Variants of an antibody Fv against a Bacillota dihydroorotate dehydrogenase

Target, dihydroorotate dehydrogenase from Bacillota (possibly a single domain): MSVFVVGGDRIQTIKENLKEMGFNKISHVTGRRTRHRKIQVPTNTDLVLILTDYVGHTVVESIKEQSKSQNTRIVYSRRAWTSIEKTLKNTIGEN

Starting antibody Fv: VH: QVQLVQSGAEVKKPGASVKVSCKAFGYILDYSLIHWVRQAPGQGLEWVGWIYRIFGPTNYAQKFQGRVTMTRDTSISTAYMELSRLRSDDTAVYYCARSLMYQLYLGIWGQGTMVTVSS VL: DIQMTQSPSSVSASVGDRVTIACRASESVGDNLNWYQQRPGKAPQLLIYAASTLQSGVPSRFSGSGSGTDFTLTINSLQPEDFATYYCQQSASRSWTFGGGTKLEIK

A model of the two together, with the target as the first chain:
Amino acid sequence: MSVFVVGGDRIQTIKENLKEMGFNKISHVTGRRTRHRKIQVPTNTDLVLILTDYVGHTVVESIKEQSKSQNTRIVYSRRAWTSIEKTLKNTIGEN
Amino acid sequence: QVQLVQSGAEVKKPGASVKVSCKAFGYILDYSLIHWVRQAPGQGLEWVGWIYRIFGPTNYAQKFQGRVTMTRDTSISTAYMELSRLRSDDTAVYYCARSLMYQLYLGIWGQGTMVTVSS
Amino acid sequence: DIQMTQSPSSVSASVGDRVTIACRASESVGDNLNWYQQRPGKAPQLLIYAASTLQSGVPSRFSGSGSGTDFTLTINSLQPEDFATYYCQQSASRSWTFGGGTKLEIK
């Protein structure tokens, strides 16, 4: 599966942990400095992970619209891996 | 790499239960799911379900709900599938296989365990 | 559950031939479609995942195509070791399902 991570400045540890969960395509943008610029959800993205502490509301709404048109699932979490892990474990098997 | 080694063949009577084991050798990632897939003689593959290797969450195919129980013992890197109230049409080779939690395919397979149910 | 229909159920072909196997889903599975090879007496082995991505170590004569409901496995320049049964499988829903299989026999 592919995941697009939105928010945070340096997420190398999050990327490594996402690979261990079985995501084989991981893309990332910071949400704060480019929030009104053209943040594009990559084509063939299965999941968008929004790090809520780092992303403005306008960016979230733009991503919601893009994900709706692409039928892409969005999940929200704080940056801490324990929060991300819990969120992703809770969505396993749901589709 | 990782290898999955299954328990030996079993012969059971209708109404009995069977418990098949699947032991992982090598480094197995914490986010591994162990799936079970069966194949009746001369027939196709049928997905039974999965268990999350580290914690208890399971997901069973609706056909097996109420008859299958998947468990694990992480101390010996072993997953189990127990099928109860056996019928003759449960005669099959039972495979275990591994995916990661968000890996949507089965890249690593056990050798299979023949379960024969006969009266 | 999503039903997976494979065709043909069996095919005979010669070494060097091009073989095409079809798989149809009862509802859209996106690209969440995998192909497995099973040689007689052996466990299945993954060939292709995400409709068209070859697993590591799989020969380039194998290819997968399609999305949504209609998928194709193609074997170019058939080899003797390709004598096996082939299964498609969807992983788009909570309950995974396989196609009925296609037995490839070499003349």

The site combined helical target residues, including E20, M21, W81, E85, L88, K89 and I92, with loop residues such as M1, G22 and F23. Antibody positions are marked heavy or light and numbered sequentially along each chain. All structures and binding outcomes here were predicted by computer, not measured. Each candidate was built on the best design so far, called the reference, and compared with it.

1. The first candidate changed heavy L to V at position 29 and heavy Y to H at position 31, both in CDR-H1. Judged against the reference, its predicted hold was far looser. Heavy L29 had rested against target E20, while heavy Y31 had touched target E20, M21 and E85 and hydrogen-bonded to W81 and E85. The variant could not be placed reliably, so its contacts were unknown, and neither edit could be singled out.

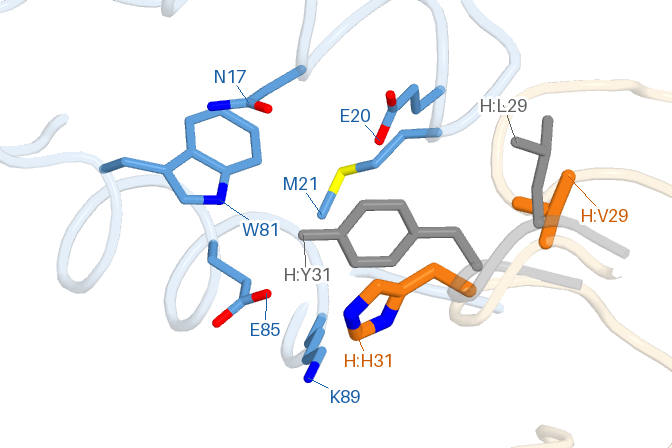
Heavy L29V and Y31H laid onto the reference pose near target E20, W81 and E85, with old side chains gray, new ones orange and target residues blue. Only one of the repeated predictions is pictured each time, with dashes for its possible hydrogen bonds; the discussion ignores those that don't recur across predictions.

2. After heavy Y to S at position 102 and heavy Q to G at position 103, in CDR-H3, the antibody was expected to bind far more loosely. Heavy Y102 had nestled among target M1, M21, F23 and L88, whereas heavy Q103 had only grazed target M21 and G22. No dependable pose emerged. Serine plausibly left that hydrophobic patch unfilled, though glycine may also have loosened the loop.

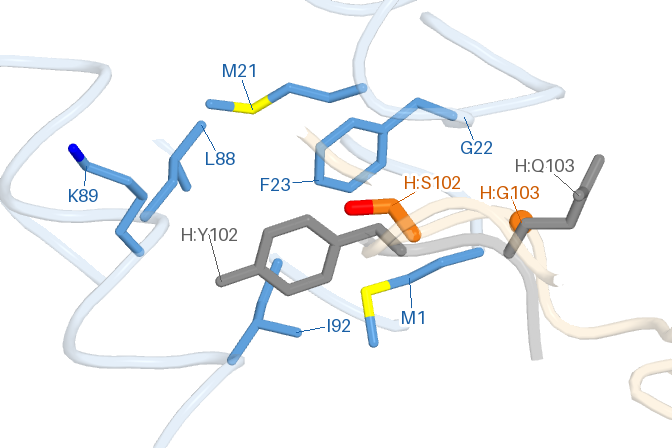
Heavy Y102S and Q103G beside target M1, M21, F23 and L88.

3. For heavy L to F at position 104 (CDR-H3) with light Y to W at position 49 (framework), modelled binding deteriorated sharply. The leucine had leaned on target M1, and the tyrosine had brushed target N24. Both replacements added bulk, so crowding was possible, but the complex was too uncertain to show it.

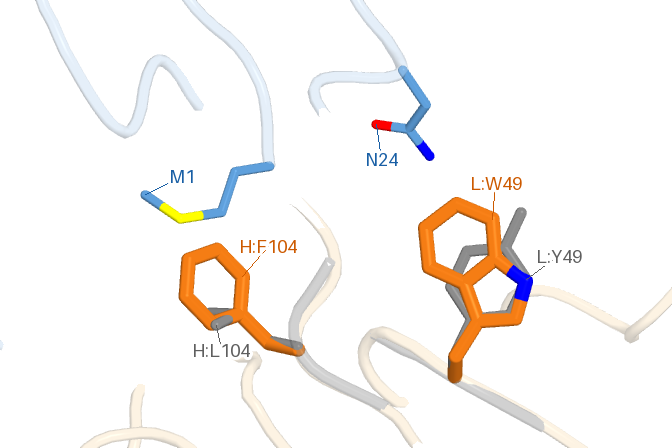
Heavy L104F and light Y49W, overlaid on the reference pose near target M1 and N24.

4. The candidate with heavy Q to H at position 103 and heavy L to W at position 104 was dropped, with far worse predicted binding. Again an aromatic ring replaced the leucine beside target M1, and again no clear pose resulted. This suggested limited room there, although neither candidate isolated that edit.

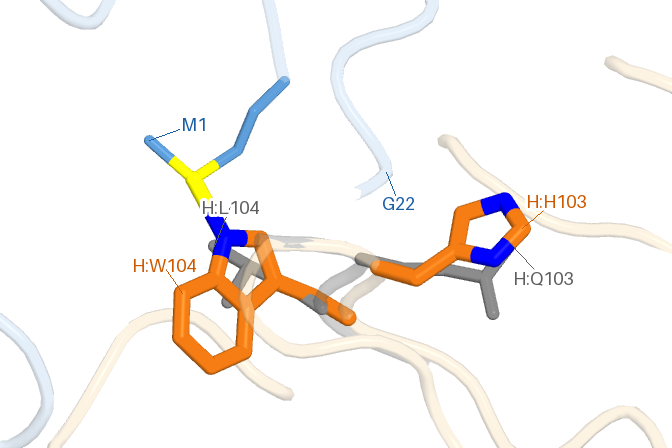
Heavy Q103H and L104W with target M1 and G22.

5. Next came heavy Y to F at position 31 and heavy L to V at position 100, in CDR-H3. Relative to the reference, the computed grip was much weaker. Phenylalanine lacks the hydroxyl suited to hydrogen bonding with target W81 and E85, and valine shortened a side chain that had lain against target G22. With no trustworthy pose, either loss could have been responsible.

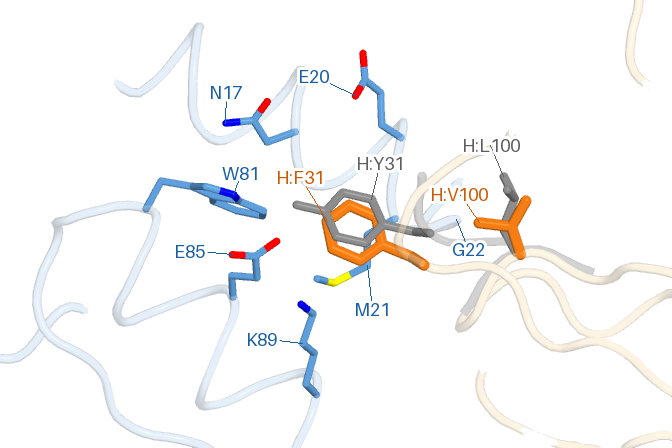
Heavy Y31F and L100V near target G22, W81 and E85.

6. After heavy M to E at position 101, in CDR-H3, the Fv was predicted to bind much more loosely. The methionine had fitted against target M21, K89 and I92, and its backbone had hydrogen-bonded to that of M21. The variant found no convincing placement. Burying a charge in these largely greasy surroundings probably cost more than the nearby lysine could repay.

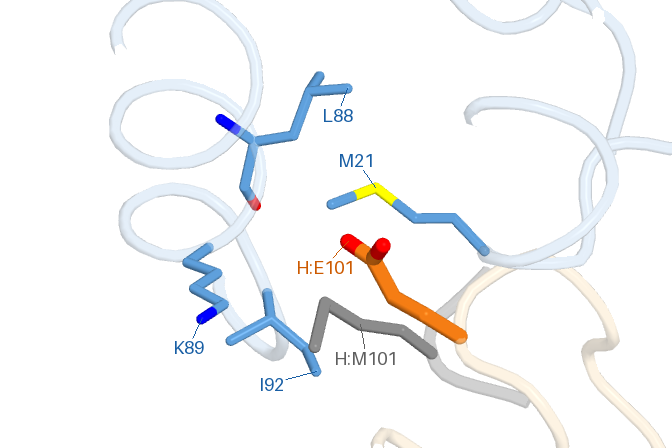
Heavy M101E, superimposed on the reference pose among target M21, K89 and I92.

7. For heavy Y to H at position 52, in CDR-H2, expected binding fell steeply. The tyrosine had lain against target K89. A smaller, more polar ring may have suited this spot poorly, but the new pose was uncertain, and that single contact did not readily explain so large a drop.

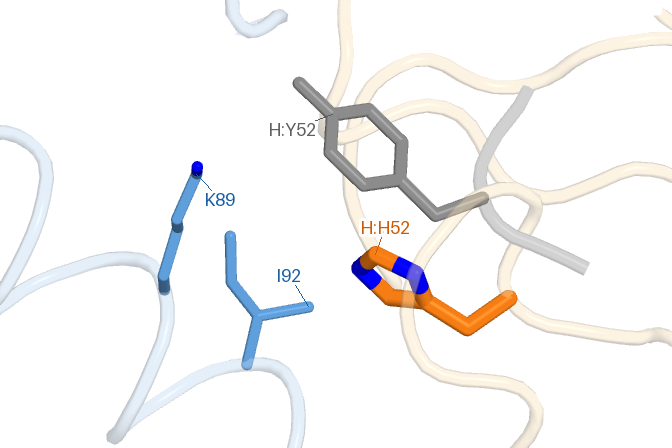
Heavy Y52H beside target K89 and I92.

8. The candidate with heavy Q to E at position 103 and light Q to H at position 55 (CDR-L2) showed no real gain or loss in predicted binding. Heavy E103 settled against target G22, which the glutamine had only skimmed, while light position 55 made no lasting contact either way. Heavy W50 gained contact with target G93, and heavy L100 with target M21. The extra packing brought no evident benefit, and the starting design remained the reference.

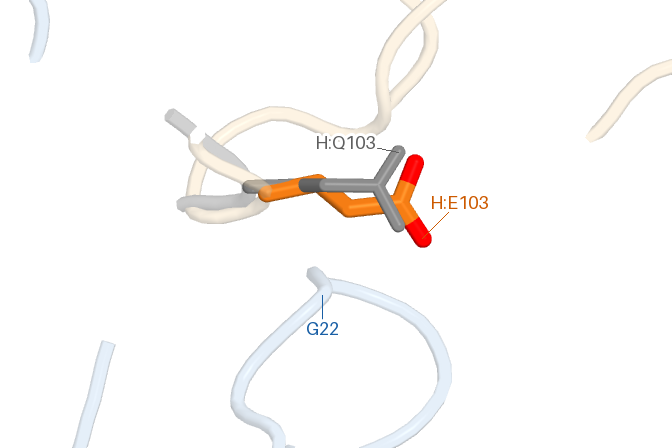
Heavy Q103E next to target G22.

9. With heavy Y to T at position 102 alone, the modelled hold was far looser than the reference's. No reliable pose remained. Threonine keeps a hydroxyl, but was presumably too short to cover the hydrophobic patch or reproduce the tyrosine's hydrogen bond to the backbone of target L88.

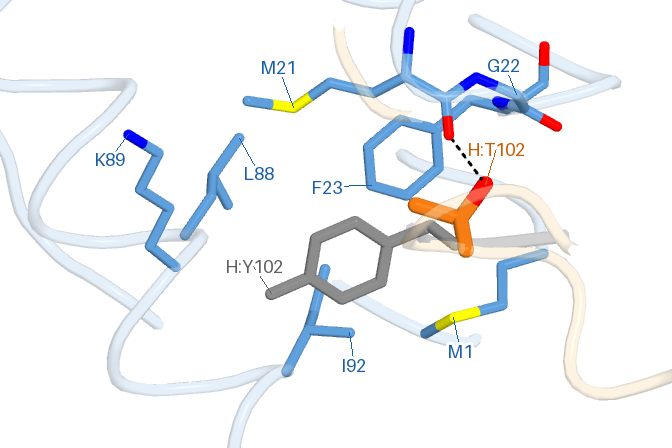
Heavy Y102T among target M1, M21, F23 and L88.

10. After heavy Y to W at position 31, the antibody was expected to bind far less tightly. Its new contacts could not be established. Aromatic character alone seemed insufficient: the indole is bulkier and cannot put a hydroxyl between target W81 and E85.

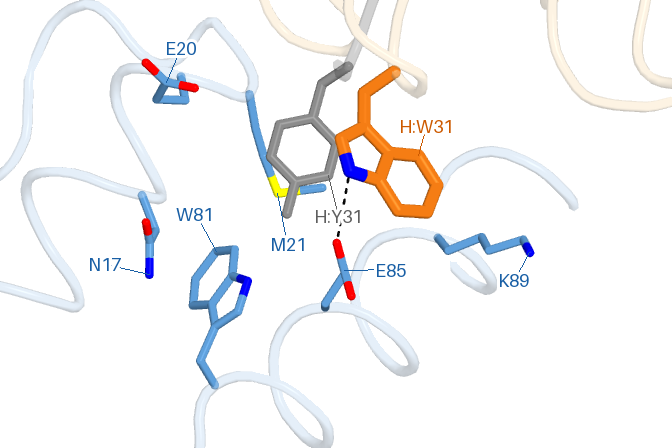
Heavy Y31W near target E20, W81 and E85.

11. For heavy M to L at position 101 with heavy Y to V at position 102, computed binding worsened greatly. Both side chains stayed hydrophobic, yet the packing against target M21, L88 and I92 gave way to an uncertain pose. Shape and reach probably mattered too, although the leucine's own effect was not isolated.

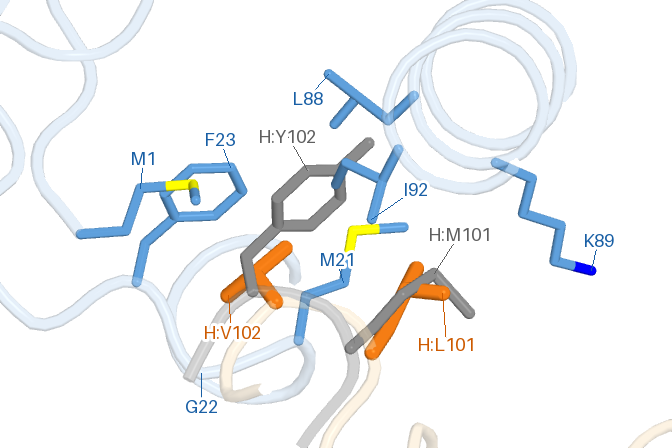
Heavy M101L and Y102V with target M21, L88 and I92.

12. The candidate with heavy Y to V at position 31 was discarded, as it was predicted to bind far worse. It had no well-defined pose. A short, nonpolar side chain could presumably neither span target E20, M21 and E85 nor replace the tyrosine's hydrogen bonds.

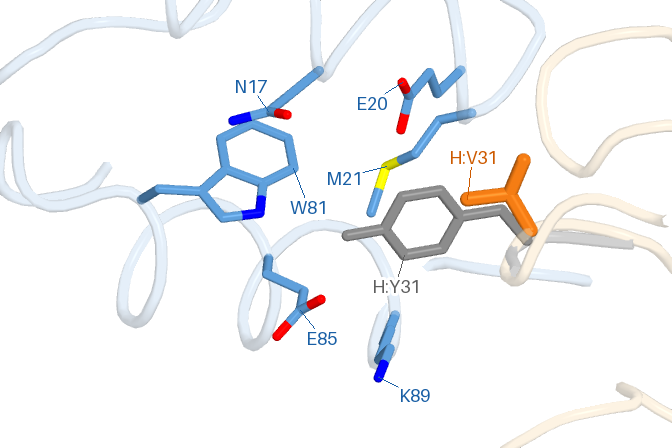
Heavy Y31V, laid onto the reference pose near target E20, M21 and E85.

13. Another candidate carried heavy Y to W at position 102. Compared with the reference, its predicted grip was much looser. The complex was left unresolved. Since smaller residues had also fared badly, the niche between target M1, M21, F23 and L88 appeared to favor tyrosine's particular size and hydroxyl.

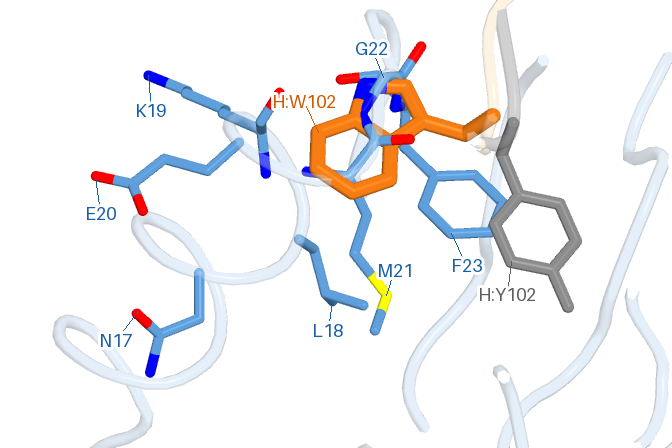
Heavy Y102W, overlaid on the reference pose near target E20, M21 and F23.

14. After heavy Y to L at position 31 and light A to H at position 92 (CDR-L3), modelled binding was far weaker. The alanine had made no steady contact, and the variant could not be positioned with confidence. Losing the tyrosine's hydrogen bonds was the likelier cause, given candidates 10 and 12, but the histidine could have contributed.

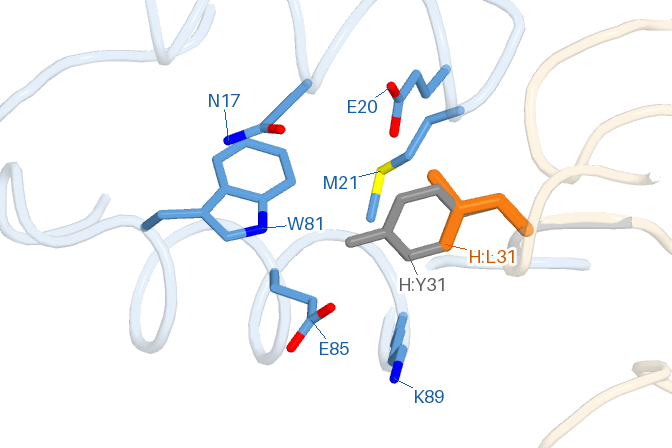
Heavy Y31L, superimposed on the reference pose beside target W81 and E85.

15. For heavy I to K at position 54, in CDR-H2, predicted binding improved greatly, and this candidate became the reference. Neither residue touched the target consistently. Elsewhere, heavy Y52 lost its packing against target K89, and heavy R53 came close to that same lysine, pairing like charges. These contacts did not explain the gain. Replacing a hydrophobic side chain with a charged one may have altered how the loop sat.

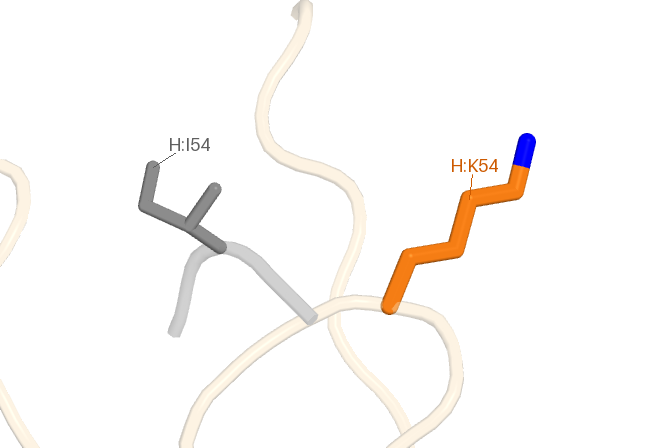
Heavy I54K, with the old binder laid onto the new pose and no target residue close enough to draw.

16. The candidate adding heavy Y to L at position 52 and light N to K at position 32 (CDR-L1) was kept, with better predicted binding than the new reference. Light N32 had barely reached target D46, whereas the longer, positive lysine formed a salt bridge with it. Heavy Y52 had by then only grazed target K89, and the leucine made no steady contact. Heavy Y31 also gained packing against target W81, heavy L100 met target M21, and heavy Y102 hydrogen-bonded to the backbone of target I92. The salt bridge was a plausible contributor, but neither edit was tested alone.

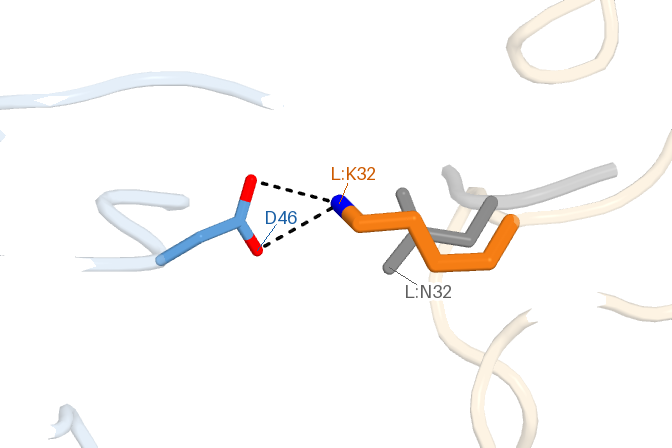
Light N32K beside target D46.

The best design carried heavy I54K, heavy Y52L and light N32K. It had a confidently modelled interface and was predicted to bind far better than the start.

Final sequence: VH: QVQLVQSGAEVKKPGASVKVSCKAFGYILDYSLIHWVRQAPGQGLEWVGWILRKFGPTNYAQKFQGRVTMTRDTSISTAYMELSRLRSDDTAVYYCARSLMYQLYLGIWGQGTMVTVSS VL: DIQMTQSPSSVSASVGDRVTIACRASESVGDKLNWYQQRPGKAPQLLIYAASTLQSGVPSRFSGSGSGTDFTLTINSLQPEDFATYYCQQSASRSWTFGGGTKLEIK

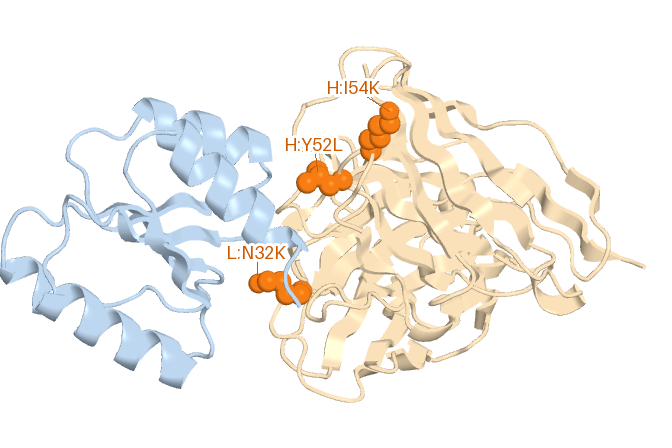
The whole final complex, with the target pale blue, the antibody pale orange and side chains that differ from the start as orange spheres.

For this target, the predictions favored an interface built on two tyrosines: heavy Y31, hydrogen-bonding to target W81 and E85, and heavy Y102, filling the hydrophobic patch around target M21, F23 and L88. Flanking the latter, they favored retaining nonpolar heavy L100, M101 and L104, along with the backbone hydrogen bonds from CDR-H3 to target M1 and M21. At the margins, they preferred lysine at heavy 54, for unclear reasons, and lysine at light 32 facing target D46, tested only together with leucine at heavy 52. They disfavored every tested replacement of the two tyrosines, a negative charge at heavy 101, histidine at heavy 52 in the starting design and, less certainly, aromatic bulk at heavy 104.